# Fitting a helical minibinder to the loops of a bacterial cupin

This site on a bacterial cupin type-2 domain-containing protein is mostly loop, with a few nonpolar side chains scattered among amides and charged groups. A binder has to cover the greasy spots without stranding their polar neighbours away from water.

The target sequence: MKISANKLLQQIPGAITENWPMGERFARGLNHGSMSVELYAPQNEDPQKPHDQDELYFIIEGSSLLLIEDSEFECAPGDAFFVKAGQAHHFFKFSEDFKTWVVFWGPMGGEADLP

The starting minibinder, 94 residues long: GKMSKRARKFLERLGSSLITGYAGQKKYAKEKGKSDEEFAEIVANVLKSEKSKEFVDALLEVLKNAKKDNKDLMEDLRKAATALFKELLHAINQ

This is the structural model for those sequences.
Amino acid sequence: MKISANKLLQQIPGAITENWPMGERFARGLNHGSMSVELYAPQNEDPQKPHDQDELYFIIEGSSLLLIEDSEFECAPGDAFFVKAGQAHHFFKFSEDFKTWVVFWGPMGGEADLP
Amino acid sequence: GKMSKRARKFLERLGSSLITGYAGQKKYAKEKGKSDEEFAEIVANVLKSEKSKEFVDALLEVLKNAKKDNKDLMEDLRKAATALFKELLHAINQ
């Protein structure tokens, strides 16, 4: 199965919600079991709240800063960022073309470390 | 020049977001059963609100300082735009 960032961008903005009064800036490309893959292309601000699943970001285009708890990272295409379930995070100072894959997986509260 | 490159790019991006946000809210209002006339009246009332005044004031501050890259004023304007659209969303949901 193939998912296309360009086709998913055509679905953005999505639904109007309290956190996304100008429409959701993410589109789901794929679900399998607990795993989902979304395209994320924030605009104006990134209002996201901590998620119940572990997640990975794979930066596609543009630039941004990413705050994960107290740690700040520069984002560029080809970078990957792991965010544990429940960690506060958001992108900020992002370019107008900034977009990333985000992959969620696993149980609520995240995966346990394996011995 | 008259306006910094950062301020111009920011305002262009904001303008785009306002246009798409408005179109989305109009579609949302229709899905909630509002006629075009009812939506126009809701918008007119929101434009008279304190949130609308705050947005205009924030926009004017960015324009007055457009020769300088004042990130705080740009952030204030982004927040004011979001707050204005939340006001519209709440009004549609009533």

The binder presents helices 1 and 4 to the site, and every change below is in the binder. All structures and effects on binding are computed predictions, not measurements.

## 1. Lys71 to arginine

Arginine in place of Lys71, on helix 4, leaves computed binding about the same. Lysine only grazes target Lys93, whereas arginine rests against it, and binder Thr82 picks up target Pro21 and Glu45. The added contact brings no clear benefit, so lysine stays.

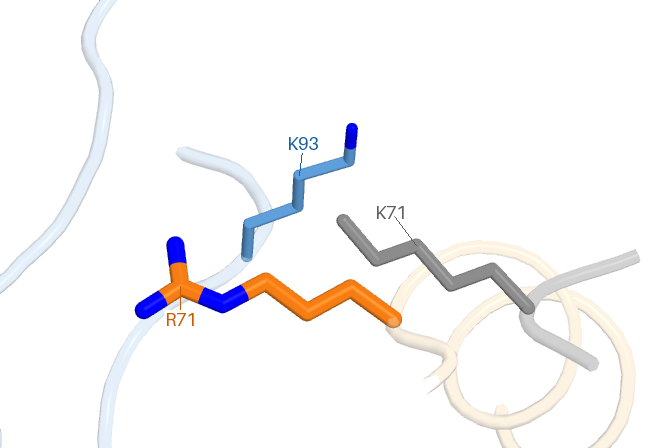
Arginine (orange) in place of Lys71 (gray), with target Lys93 (blue). In every panel, a dashed line is a polar contact in that particular model; the text counts only contacts that most of the models share.

## 2. Leu89 to tyrosine

Tyrosine in place of Leu89, on helix 4, is expected to help, making this mutant the best design so far. Leucine reaches only target Ile16, while tyrosine spans Ile16, Thr17 and Glu18; binder Thr82 also meets target Pro21. A broad ring with a polar tip probably suits this partly greasy, partly polar stretch.

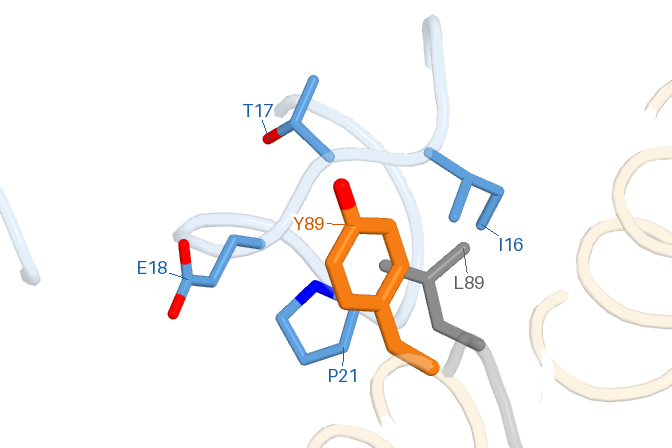
Tyrosine in place of Leu89, with target Ile16, Thr17, Glu18 and Pro21.

## 3. Lys86 to phenylalanine

With phenylalanine in place of Lys86, on helix 4, computed binding goes down sharply. The lysine lies against target Pro21, and although aromatic rings often pair well with proline, this mutant cannot be placed reliably on the target.

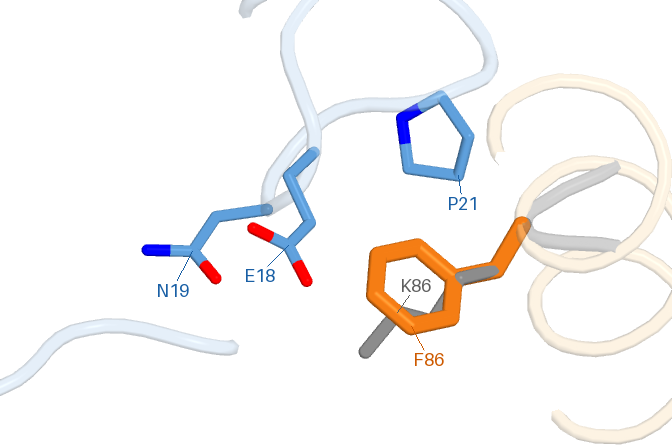
Phenylalanine in place of Lys86, overlaid on the earlier pose, with target Glu18, Asn19 and Pro21.

## 4. Phe85 to leucine

Leucine in place of Phe85, on helix 4, is expected to hurt badly. The phenylalanine covers target Pro21 and Met22, and the mutant yields no trustworthy complex. Leucine is also hydrophobic, so the ring's size or flat face may be what matters.

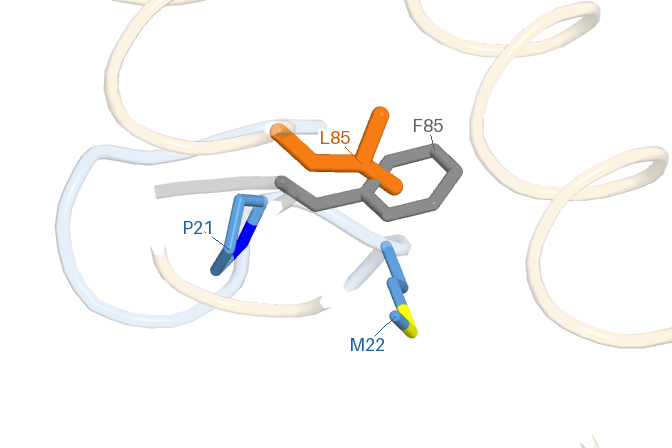
Leucine in place of Phe85, with target Pro21 and Met22.

## 5. Arg78 to glutamate

Glutamate in place of Arg78, on helix 4, sends computed binding up and is carried forward. Arginine touches target Asn44 and Phe94, hydrogen-bonds to the Phe94 backbone and forms a salt bridge with Glu96; glutamate keeps only Asn44. Binder Phe10 and Arg13 also lose contacts with target Glu96. These losses do not explain the gain.

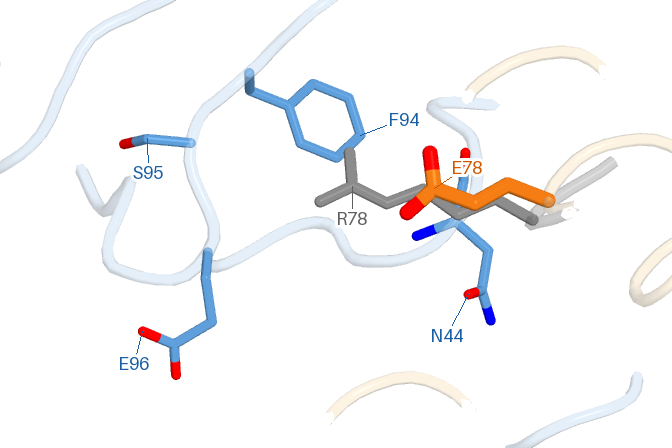
Glutamate in place of Arg78, with target Asn44, Phe94, Ser95 and Glu96.

## 6. Leu14 to arginine

On helix 1, arginine in place of Leu14 is expected to hurt. It hydrogen-bonds to target Asn44, which leucine scarcely reaches, and binder Thr20 meets target Pro13. Bringing a charge into the interface may cost more than the bond repays.

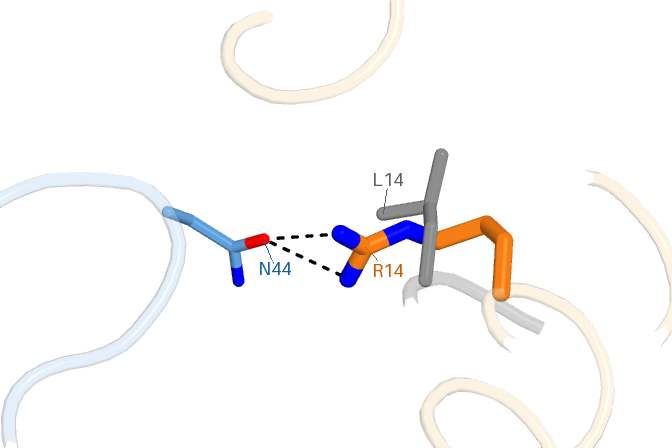
Arginine in place of Leu14, with target Asn44.

## 7. Ser17 to aspartate

Aspartate in place of Ser17, on helix 1, makes little difference to computed binding and is not kept. Both side chains only skim target Met22, Gln43 and Asn44. Binder Arg13 gains a salt bridge to target Glu96, and binder Thr20 touches target Pro13, without evident benefit.

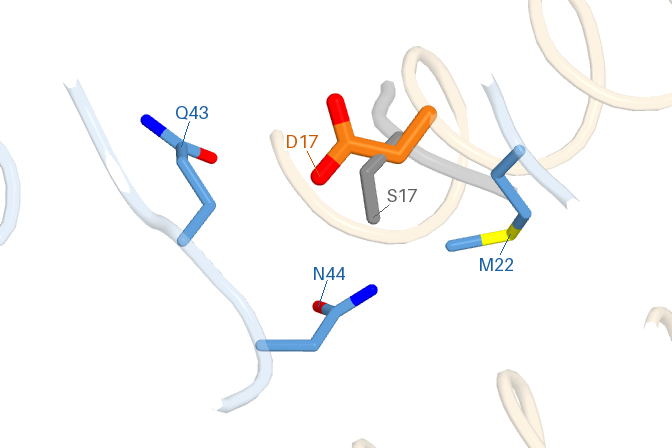
Aspartate in place of Ser17, with target Met22, Gln43 and Asn44.

## 8. Tyr28 to arginine

With arginine in place of Tyr28, on helix 1, computed binding goes down. Either residue leans on target Ile16, but the ring is probably the better partner for that hydrocarbon. New contacts from binder Ser17 and Thr20 to target Gln43 and Pro13 do not compensate.

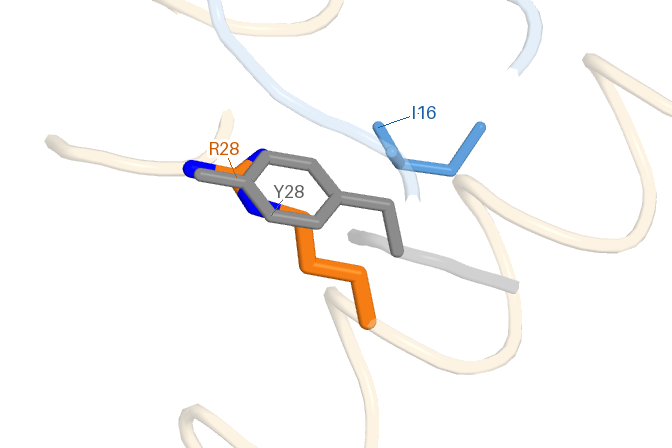
Arginine in place of Tyr28, with target Ile16.

## 9. Lys86 to tryptophan

Tryptophan in place of Lys86 is expected to hurt severely. Where lysine sits on target Pro21, a second aromatic substitution leaves the binder without a credible placement. That suggests there is little room for a rigid ring here.

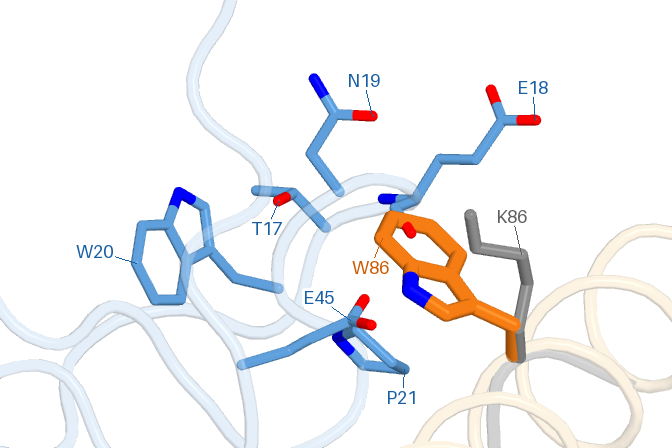
Tryptophan in place of Lys86, overlaid on the earlier pose, with target Thr17 through Pro21 and Glu45.

## 10. Glu78 to glycine

Glycine in place of Glu78 is expected to help, and this mutant becomes the best design so far. The position all but loses contact with target Asn44, which now hydrogen-bonds to binder Ser17, while binder Lys71 settles against target Lys93. Removing the side chain may let the surfaces fit more closely.

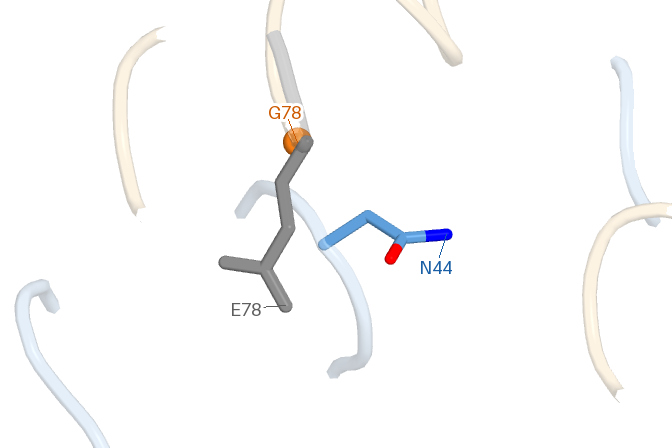
Glycine in place of Glu78, with target Asn44.

## 11. Asp72 to leucine

Leucine in place of Asp72, on helix 4, brings computed binding down. Aspartate forms a salt bridge with target Lys93, whereas leucine finds no lasting partner. Losing that pair seems to outweigh a new hydrogen bond from binder Thr82 to target Glu45.

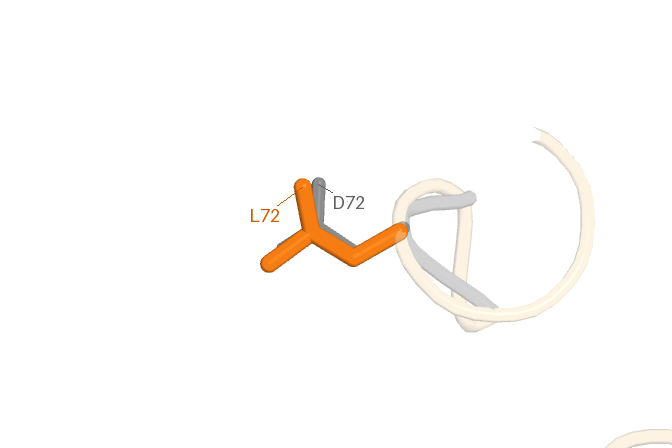
Leucine in place of Asp72, with the old binder overlaid on the new pose and no target residue near enough to draw.

## 12. Gly78 to histidine

With histidine in place of Gly78, computed binding goes far down. The ring presses on target Asn44, binder Ser17 switches its hydrogen bond from Asn44 to target Gln43, and binder Lys71 and Asp72 both lose target Lys93. Although binder Gln25 gains target Ile16, the bulk appears to lever part of helix 4 away.

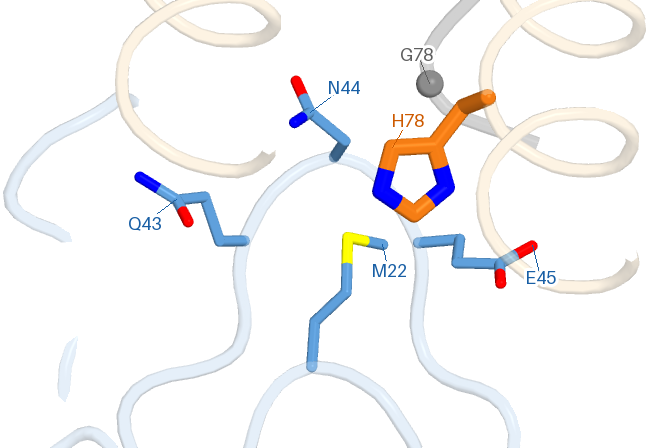
Histidine in place of Gly78, with target Met22, Gln43, Asn44 and Glu45.

## 13. Asp72 to glycine

Glycine in place of Asp72 is expected to hurt. The salt bridge to target Lys93 disappears, and no stable contact replaces it. Two very different substitutions now share a penalty, which points to the missing carboxylate.

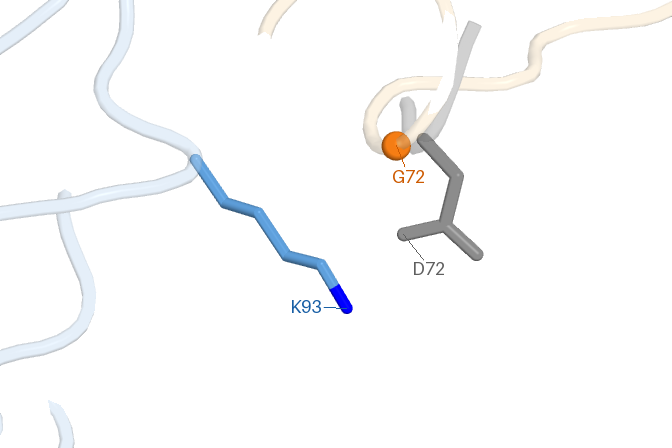
Glycine in place of Asp72, with target Lys93.

## 14. Gly21 to alanine

Alanine in place of Gly21, on helix 1, leaves computed binding essentially level, so glycine stays. The methyl turns a glancing contact with target Met22 into real packing, and binder Thr20, Gln25 and Lys86 meet target Pro13, Ile16 and Glu18, respectively. There seems to be room for it, but no reward.

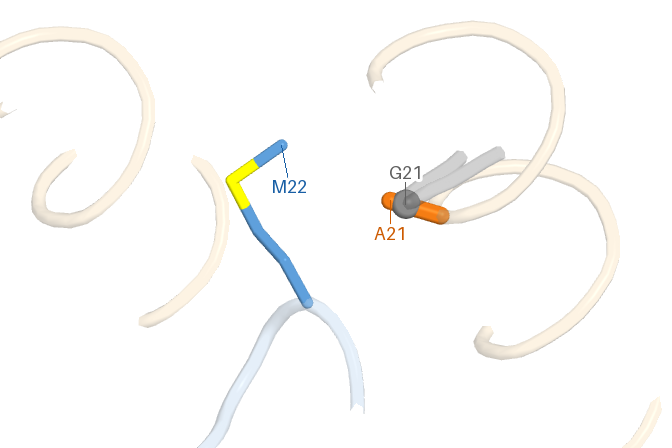
Alanine in place of Gly21, with target Met22.

## 15. Phe85 to arginine

Arginine in place of Phe85 is expected to hurt greatly. With the ring over target Pro21 and Met22 gone, the binder again has no dependable position. A charged group is probably a poor cover for this nonpolar patch.

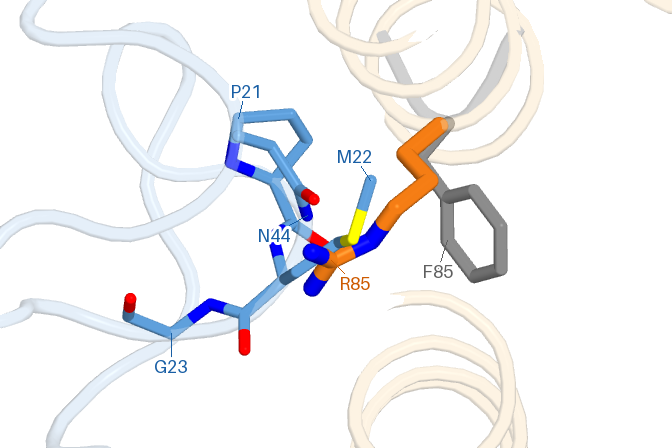
Arginine in place of Phe85, overlaid on the earlier pose, with target Pro21, Met22, Gly23 and Asn44.

## 16. Lys79 to arginine

Arginine in place of Lys79, on helix 4, drives computed binding steeply down. Lysine lies along target Glu45, and the mutant gives no convincing complex despite keeping the charge. The wider guanidinium may fit poorly, but the contacts cannot settle that.

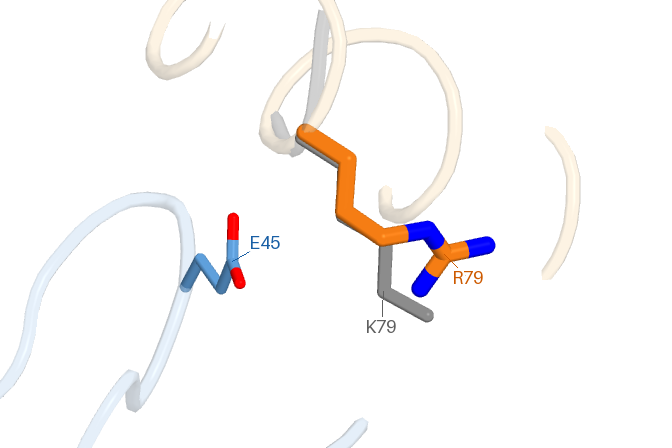
Arginine in place of Lys79, overlaid on the earlier pose, with target Glu45.

## 17. Lys86 to glutamate

With glutamate in place of Lys86, computed binding goes down. Contact with target Pro21 survives, which may be why the penalty is milder than for the rings. Repulsion from nearby target Glu18 could account for the loss.

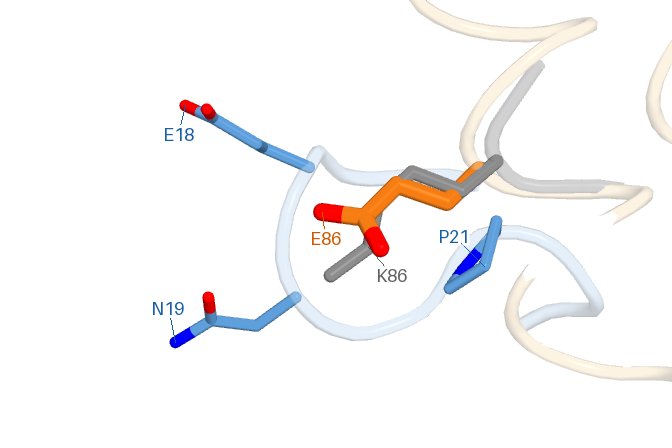
Glutamate in place of Lys86, with target Glu18, Asn19 and Pro21.

## 18. Lys71 to leucine

Leucine in place of Lys71 is expected to help, and the change is kept. Contact with target Lys93 persists, binder Arg6 gains a hydrogen bond to that residue's backbone, and binder Lys9 forms a salt bridge with target Glu96. Unlike lysine or arginine, leucine can presumably cover the target lysine's hydrocarbon stem without bringing like charges together.

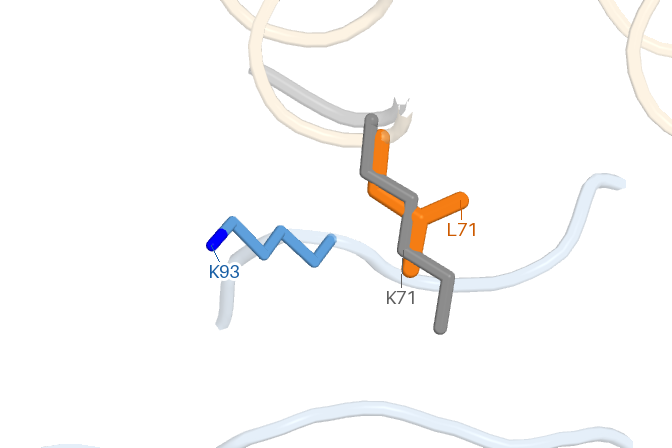
Leucine in place of Lys71, with target Lys93.

## What this target wants

The best design overall carries leucine in place of Lys71, glycine in place of Arg78 and tyrosine in place of Leu89. Its computed binding is far above the start's, and its interface is predicted with confidence.

Its sequence: GKMSKRARKFLERLGSSLITGYAGQKKYAKEKGKSDEEFAEIVANVLKSEKSKEFVDALLEVLKNAKKDNLDLMEDLGKAATALFKELYHAINQ

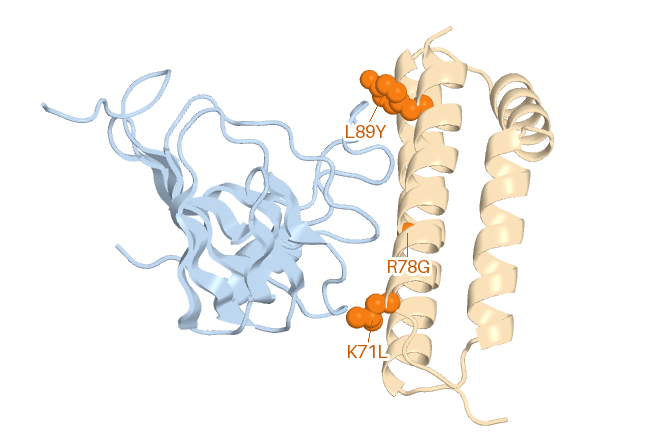
The final complex, with the target pale blue, the binder pale orange and the side chains that differ from the start as orange spheres.

The predictions favor an interface carried mainly by binder helix 4. They want aromatic rings at binder positions 85 and 89, phenylalanine over target Pro21 and Met22 and tyrosine along target Ile16 to Glu18, supported by Tyr28 from helix 1. Target Lys93 is best met by a nonpolar side chain at binder position 71 and a carboxylate at 72. Glycine does best of the residues tried at 78, opposite target Asn44, and lysine is preferred at 79 and 86, against target Glu45 and Pro21.

On the binder, the predictions argue against losing the ring at 85, rings or an acid at 86, histidine at 78, and arginine at 14, 28 or 79. They favor side chains that match the local space and charge over those that merely add contacts.